The target is a DUF2694 domain-containing protein from Mycobacteriaceae.

Target sequence: MAAQTYIEASRDAALVVEVDPWGAVIRVQLEREVTRSWDAGTLGERIVRLYRLAALRGRCDERERMNEDGADLAPSAAYPSRGEIDEYRRTIDF

Starting minibinder sequence: MSEEDYEYLIQLMQNGLGDKIDVLVKVGNVLIFVAKSDSDDAAARFAEYEEAVREVAEKYRDRGATYAAESDKNPDGTTLYIIVLQVRD

Computed backbone of the complex, before any changes:
Amino acid sequence: MAAQTYIEASRDAALVVEVDPWGAVIRVQLEREVTRSWDAGTLGERIVRLYRLAALRGRCDERERMNEDGADLAPSAAYPSRGEIDEYRRTIDF
Amino acid sequence: MSEEDYEYLIQLMQNGLGDKIDVLVKVGNVLIFVAKSDSDDAAARFAEYEEAVREVAEKYRDRGATYAAESDKNPDGTTLYIIVLQVRD
Repeated sequence: MAAQTYIEASRDAALVVEVDPWGAVIRVQLEREVTRSWDAGTLGERIVRLYRLAALRGRCDERERMNEDGADLAPSAAYPSRGEIDEYRRTIDF
Repeated sequence: MSEEDYEYLIQLMQNGLGDKIDVLVKVGNVLIFVAKSDSDDAAARFAEYEEAVREVAEKYRDRGATYAAESDKNPDGTTLYIIVLQVRD
């Protein structure tokens, strides 16, 4: 089975962040139009927000995997629920 | 901003953290540094890199240079370090 990664992107895919299942950042990709339109502070903040969303998805999947193996982990800050991920996704308005 | 200033910053970051850097790229006029780590060494290097980037941004302030340095602590104890430098030519 191919290794899974988690990708999140701005609405027009001009900024893309990809993380692996262990939370390492694999890639940050941006289109040239973003370099013209967004100042550095905006870009940095948006990279963090896309990273966090992608990483949260991986943590949710990890919790589900551990529970399939017999763990009994409730949602927490380290292992968010699907609902918490959906709420965070709604904050991504770029 | 001269390519020499970009090369200086890239070399500084590579010499310090090397393989521990997750992303170090230049896209157009934007330099991006990303590293995720739980080490004290990474924290110290991040502070060093922020100061170096700030000095370059100051050098090009009249050309609209800006930068950001951010850190974000993860629940697993690691910290995400990000530096973005944008210099208009």

All structures and effects on binding described here are computed predictions, untested by experiment.

## Candidate 1: Asn74

The starting design serves as the first parent sequence. Binder Asn74, which lies against target Tyr51 and hydrogen-bonds to it, changes to Glu. The modelled interface is about as good as before, so the parent stays. Glu74 forms a salt bridge with target Arg52, while binder Lys36 leaves target Trp22 and Gly23 to bond with Tyr51. These exchanges probably cancel out.

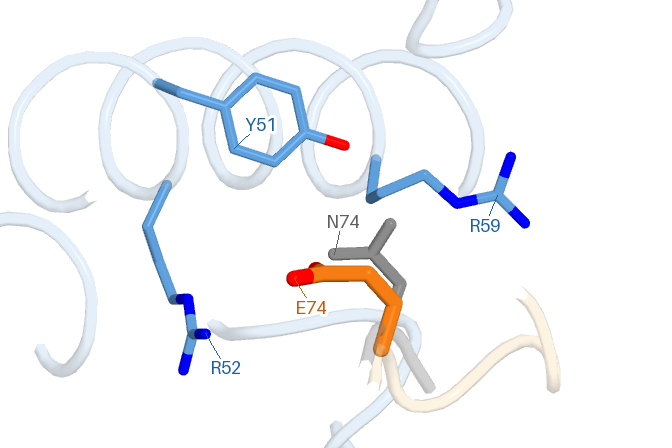
Binder Asn74 to Glu, with the old side chain gray, the new one orange, and target Tyr51, Arg52 and Arg59 blue. Only one of the repeated predictions is pictured each time, with dashes for its possible hydrogen bonds; the description keeps to bonds found in a majority of the models.

## Candidate 2: Arg88

Arg88 to Phe alters a binder loop residue that only grazes target Arg36. Predicted binding is essentially unchanged, and the substitution is dropped. The ring merely brushes target Thr35 and Arg36, apparently burying too little surface to matter.

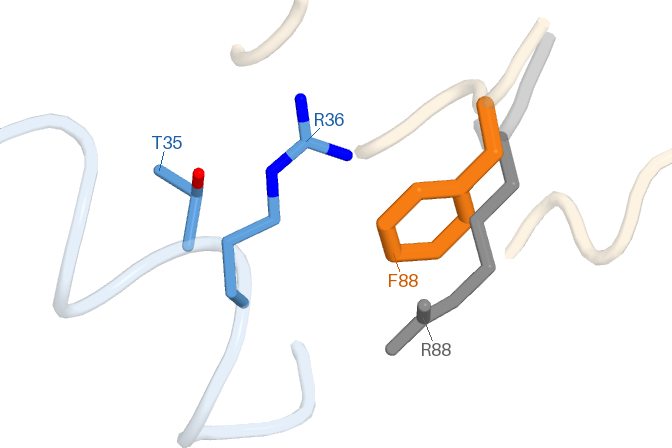
Binder Arg88 to Phe beside target Thr35 and Arg36.

## Candidate 3: Asn74, Val84, Gln86

This candidate combines Asn74 to Asp, Val84 to Tyr and Gln86 to Tyr. In the parent, Asn74 bonds to target Tyr51, Val84 rests on target Ala40 and Leu43, and Gln86 hydrogen-bonds to the target backbone at Thr35, Trp38 and Ala40. The set is expected to hurt and is discarded. No reliable binding arrangement emerges; two large rings on the binder's fourth strand may crowd the interface.

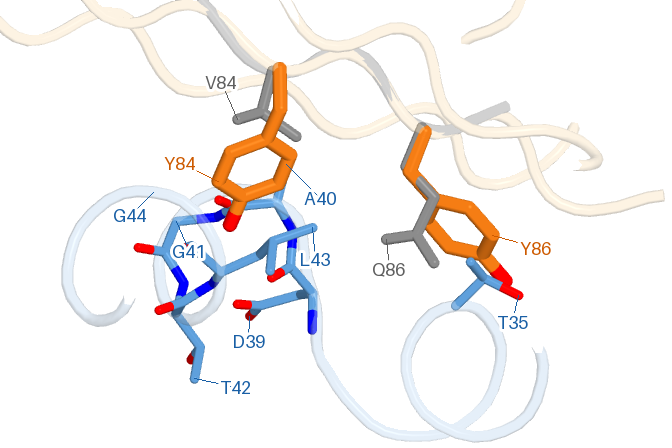
Binder Gln86 to Tyr and Val84 to Tyr, overlaid on the parent's pose near target Thr35, Ala40 and Leu43.

## Candidate 4: Asp22, Gln86

Asp22 to Gln changes a first-strand binder residue touching target Val25, and Gln86 to Asn shortens the amide that bonds to the target backbone. The modelled interface improves, making this the parent sequence. Gln22 contacts target Ala24 and bonds to the backbone of target Val25. Asn86 retains the bonds to target Thr35 and Trp38, while binder Thr66 takes over the one to Ala40. Better backbone hydrogen bonding is a plausible cause, though neither substitution can be credited alone.

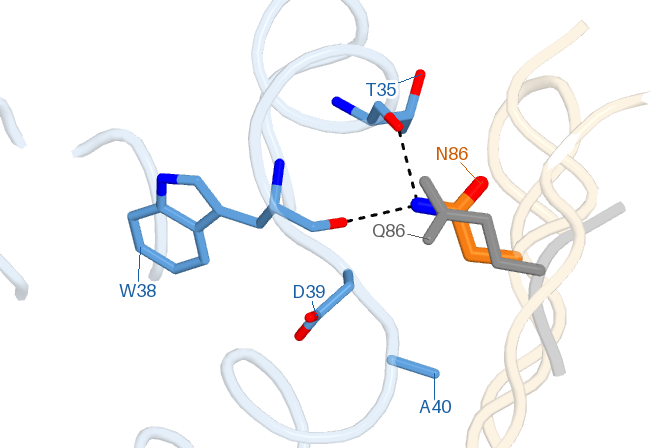
Binder Gln86 to Asn with target Thr35, Trp38, Asp39 and Ala40.

## Candidate 5: Val34, Leu80

Binder Val34, which touches target Val25, changes to Ile, and binder Leu80, which touches target Tyr51, changes to Pro. The modelled interface deteriorates sharply, and the parent is retained. The binder can no longer be placed with confidence. Proline is a natural suspect, since it lacks the backbone NH used in strand pairing, but Ile34 may contribute.

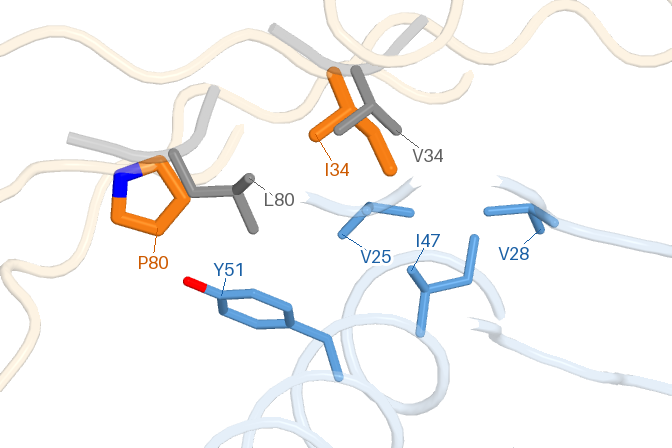
Binder Val34 to Ile and Leu80 to Pro near target Val25 and Tyr51.

## Candidate 6: Val30

Val30 to Leu lengthens a side chain on the binder's second strand that meets target Thr35. This is expected to hurt badly and is rejected. There is no dependable pose to explain why. Leucine may be too large here, and it favors strands less than valine does.

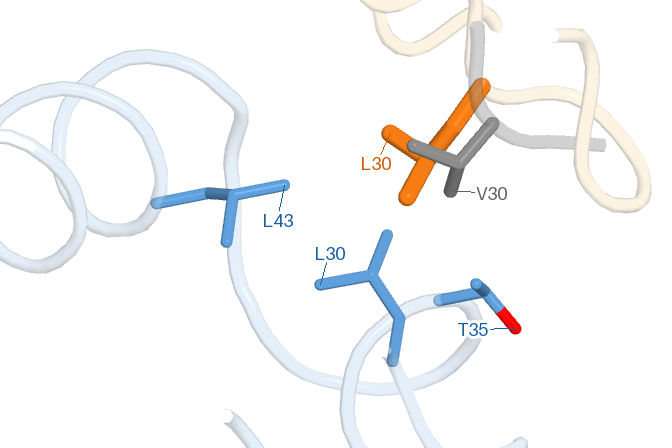
Binder Val30 to Leu near target Leu30, Thr35 and Leu43.

## Candidate 7: Val34, Asp72, Val84

The binder receives Val34 to Phe, Asp72 to Ile and Val84 to Trp. The valines cover target Val25, Ala40 and Leu43, and the aspartate pairs with target Arg52. A large deterioration of the modelled interface rules the set out. Its geometry is uncertain, but the aromatic rings may overfill spaces suited to valine, obscuring any effect of Ile72.

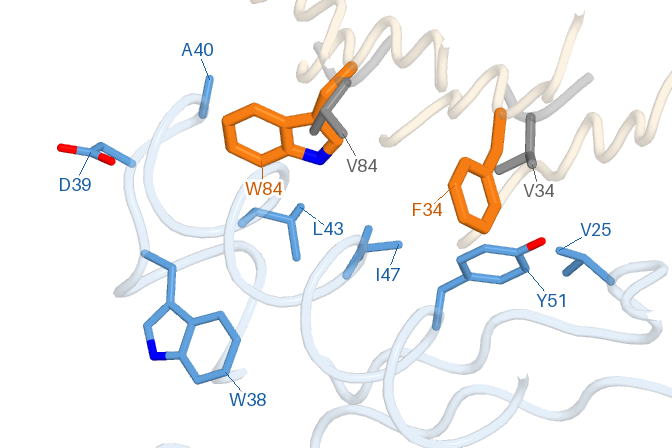
Binder Val84 to Trp and Val34 to Phe near target Val25, Ala40 and Leu43.

## Candidate 8: Thr66, Pro75, Val84

Here Thr66 to Trp and Pro75 to Asp accompany Val84 to Trp. Binder Thr66 touches target Asp39 and bonds to the Ala40 backbone, Pro75 skims target Arg52, and Val84 sits on target Ala40 and Leu43. Together they are expected to hurt severely, so none is kept. No trustworthy complex results, perhaps because both tryptophans compete for room around target Ala40.

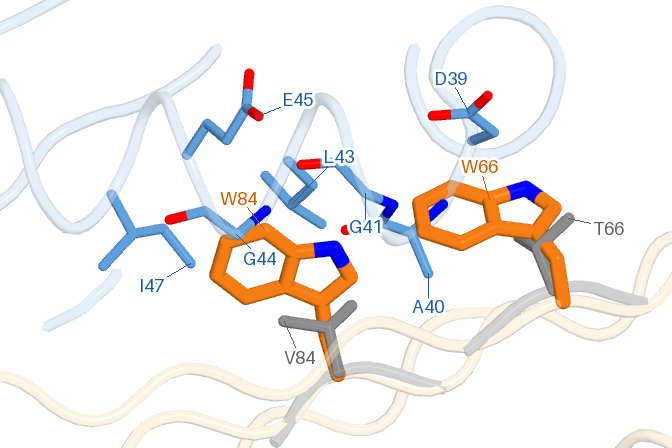
Binder Val84 to Trp and Thr66 to Trp, overlaid on the parent's pose near target Asp39, Ala40 and Leu43.

## Candidate 9: Asn86

Asn86 to Leu replaces the binder amide bonded to the backbone of target Thr35 and Trp38. The modelled interface deteriorates, and Asn stays. Leucine makes only glancing contact with those residues; binder Thr66 also loses its bond to target Ala40, and binder Ile32 its contact with target Ile47. Because Leu and Asn are similar in size, the missing hydrogen bonds are the likely cause.

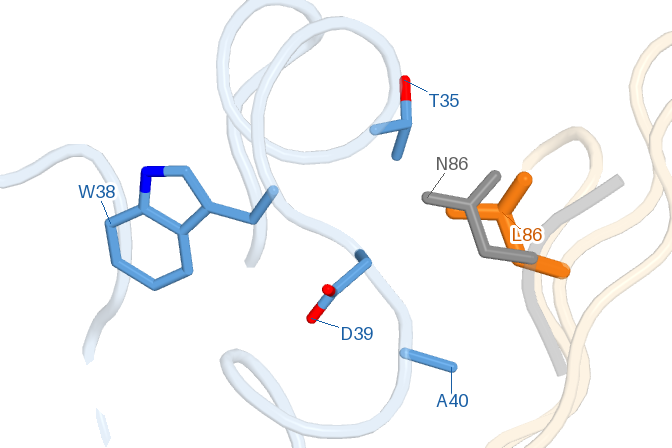
Binder Asn86 to Leu beside target Thr35, Trp38 and Ala40.

## Candidate 10: Val34, Ala68, Val84

The substitutions are Val34 to Tyr, Ala68 to Ser and Val84 to Ile. Binder Val34 meets target Val25, while the other two converge on target Ala40, with Val84 also reaching target Leu43. The combination is expected to hurt greatly and is set aside. Each side chain grows, so crowding is possible, but the pose is too uncertain to tell.

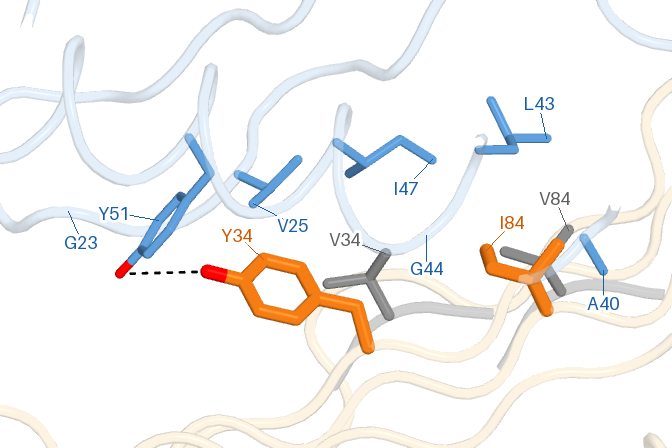
Binder Val84 to Ile and Val34 to Tyr near target Val25, Ala40 and Leu43.

## Candidate 11: Ile32, Lys73, Leu80

Ile32 to Val, Lys73 to Val and Leu80 to Arg come together. Binder Ile32 contacts target Leu30 and Ile47, Lys73 just reaches target Arg52, and Leu80 leans on target Tyr51. The modelled interface deteriorates markedly, leaving the parent in place. Without a credible pose, one can only suspect that trimming one nonpolar contact and charging another disrupts packing.

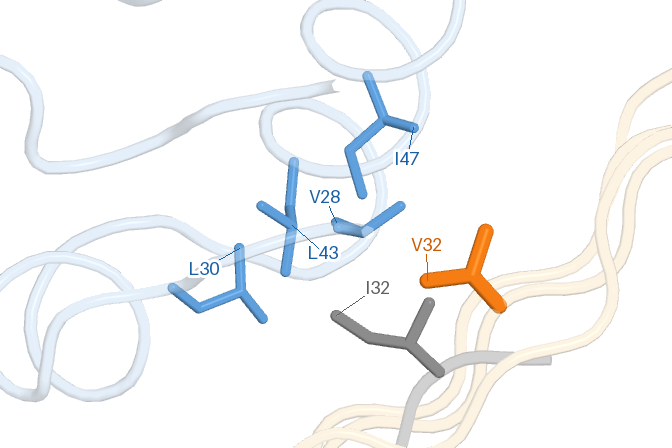
Binder Ile32 to Val among target Val28, Leu30, Leu43 and Ile47.

## Candidate 12: Glu70

Glu70 to Arg reverses a charge on the binder's third strand, where it touches target Gly44. The substitution is expected to help and enters the parent sequence. Arg70 keeps that contact and extends to target Glu45 and Val48. A long, positive side chain probably suits this spot, with its nonpolar surface and acidic neighbor.

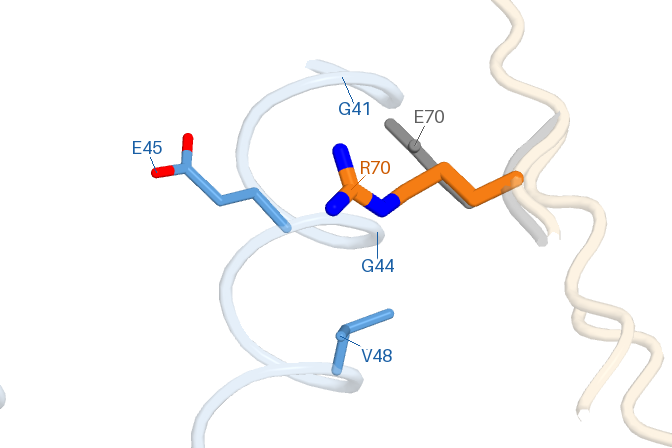
Binder Glu70 to Arg with target Gly44, Glu45 and Val48.

## Candidate 13: Asp72

Binder Asp72, which forms a salt bridge with target Arg52, changes to Val. The modelled interface improves greatly, and Val72 is carried forward. It nestles against target Val48, Tyr51 and Arg52. Elsewhere, binder Leu80 reaches target Val25 and binder Arg88 bonds to the target Arg36 backbone, though binder Arg70 and Ile82 lose some packing. Covering this largely nonpolar helix surface seems worth more than the salt bridge, and valine also suits a strand.

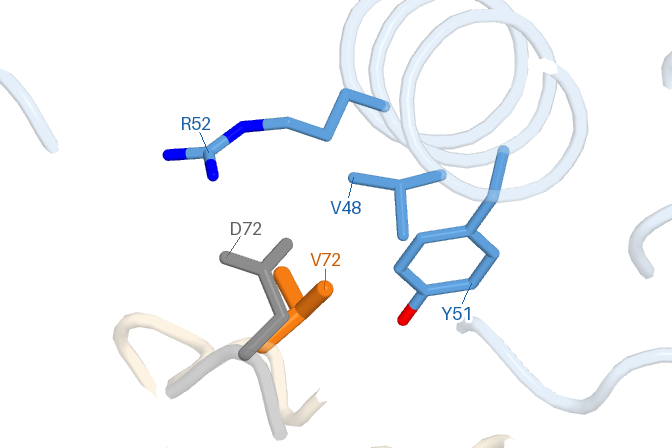
Binder Asp72 to Val with target Val48, Tyr51 and Arg52.

## Candidate 14: Ile32, Val84, Asp89

This candidate carries Ile32 to Leu, Val84 to Arg and Asp89 to Glu. Binder Ile32 touches target Ile47, Val84 covers target Ala40 and Leu43, and Asp89 pairs with target Arg36. The trio is expected to hurt substantially and is dropped. The binder finds no convincing placement. Burying arginine against a nonpolar patch could be responsible, although its effect is not isolated.

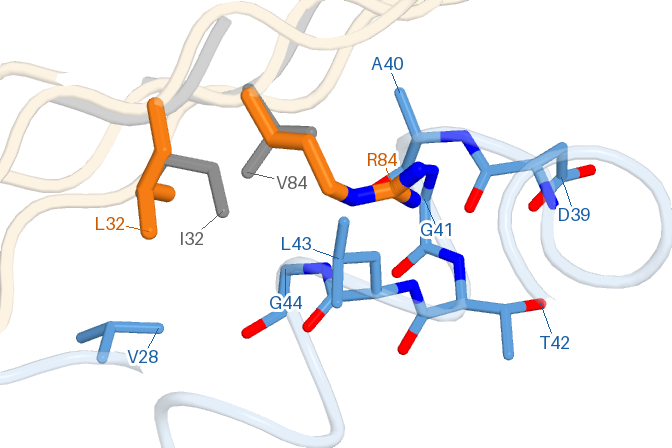
Binder Val84 to Arg and Ile32 to Leu, overlaid on the parent's pose near target Val28, Ala40 and Leu43.

## Candidate 15: Val23, Asn29, Thr78

Val23 to Ala, Asn29 to Gly and Thr78 to Ser all shrink binder residues. Only Val23 has steady contacts, with target Arg27 and Val28. The modelled interface improves, and all three join the parent sequence. Ala23 still touches target Val28, now alongside binder Val25; binder Ile32 gains target Leu43, and binder Thr66 settles against target Ala40. The binder may seat more closely, or glycine may ease its loop, but the contributions cannot be separated.

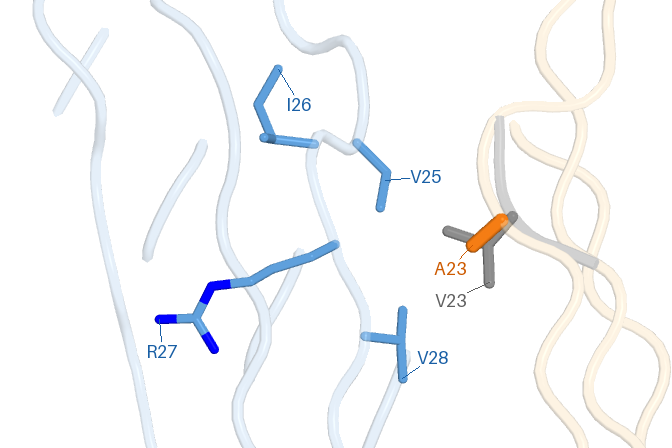
Binder Val23 to Ala beside target Val25, Ile26, Arg27 and Val28.

## Candidate 16: Arg70

Binder Arg70, now touching target Val48 and bonding to the target Gly41 backbone, changes to Lys. The modelled interface holds roughly steady, so Arg remains. Lys70 lies along target Gly44 and Val48 without that bond, suggesting that length and positive charge matter more than the particular hydrogen bond.

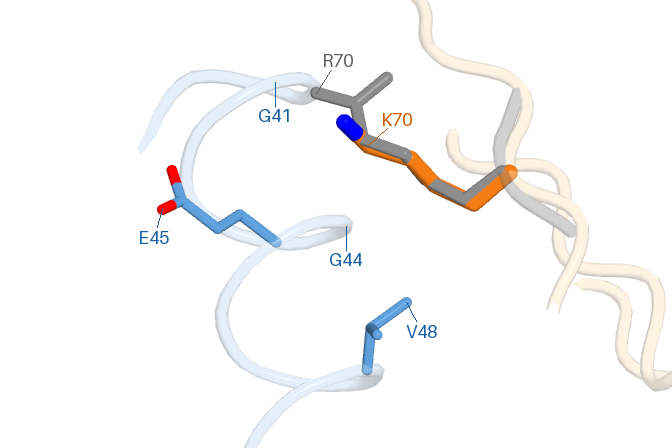
Binder Arg70 to Lys with target Gly41, Gly44 and Val48.

## Candidate 17: Gln22, Val72, Ile82

The binder takes Gln22 to Lys, Val72 to Thr and Ile82 to Gln. Gln22 engages target Ala24 and Val25, Val72 covers target Val48, Tyr51 and Arg52, and Ile82 touches target Ile47. The modelled interface deteriorates steeply, and the parent stands. The binder shifts, and none of the new residues holds a steady contact. Losing the amide's backbone bond while making nonpolar contacts polar may remove the anchors of the earlier pose.

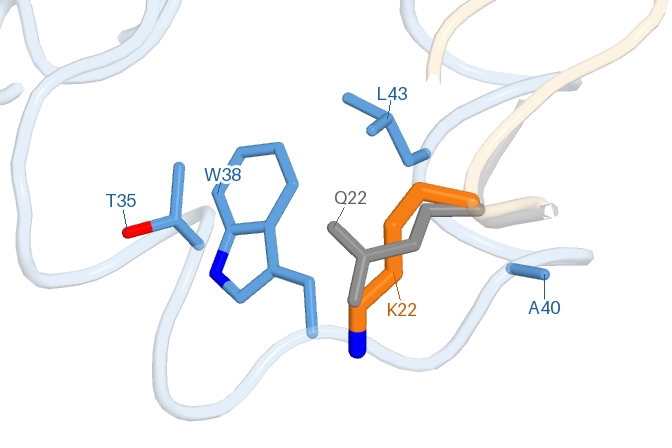
Binder Gln22 to Lys, with the parent overlaid on the new pose, near target Thr35, Trp38, Ala40 and Leu43.

## What the predictions favor

The best design is candidate 15, predicted to bind far better than the start. It carries Asp22 to Gln, Val23 to Ala, Asn29 to Gly, Glu70 to Arg, Asp72 to Val, Thr78 to Ser and Gln86 to Asn.

Final sequence: MSEEDYEYLIQLMQNGLGDKIQALVKVGGVLIFVAKSDSDDAAARFAEYEEAVREVAEKYRDRGATYAARSVKNPDGSTLYIIVLNVRD

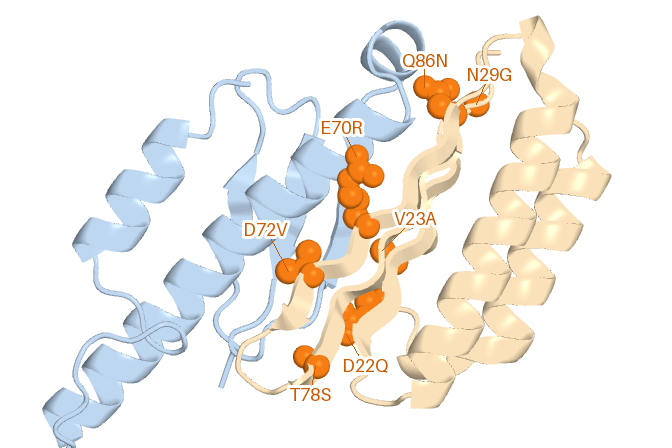
The final complex, with the target pale blue, the binder pale orange and the substituted side chains as orange spheres.

The predictions favor a binder sheet with a compact, nonpolar face. Valine at binder position 72, against target Val48, Tyr51 and Arg52, gives the largest gain. Binder Val30, Ile32, Val34, Ala68, Leu80, Ile82 and Val84 complete the face, covering target Val25, Leu30, Ala40, Leu43, Ile47 and Tyr51.

Around that face, the models prefer polar groups that reach the target backbone: an amide at binder position 86, together with Gln22 and Thr66. Position 70 suits Arg or Lys, small residues at 23, 29 and 78 are favored as a group, and 74 and 88 tolerate some change.

The clearest things to avoid in the binder are leucine at 30 or 86. Larger residues at 34 and 84, proline or arginine at 80, and polar replacements for Val72 and Ile82 also look unfavorable, although that evidence comes from combined substitutions.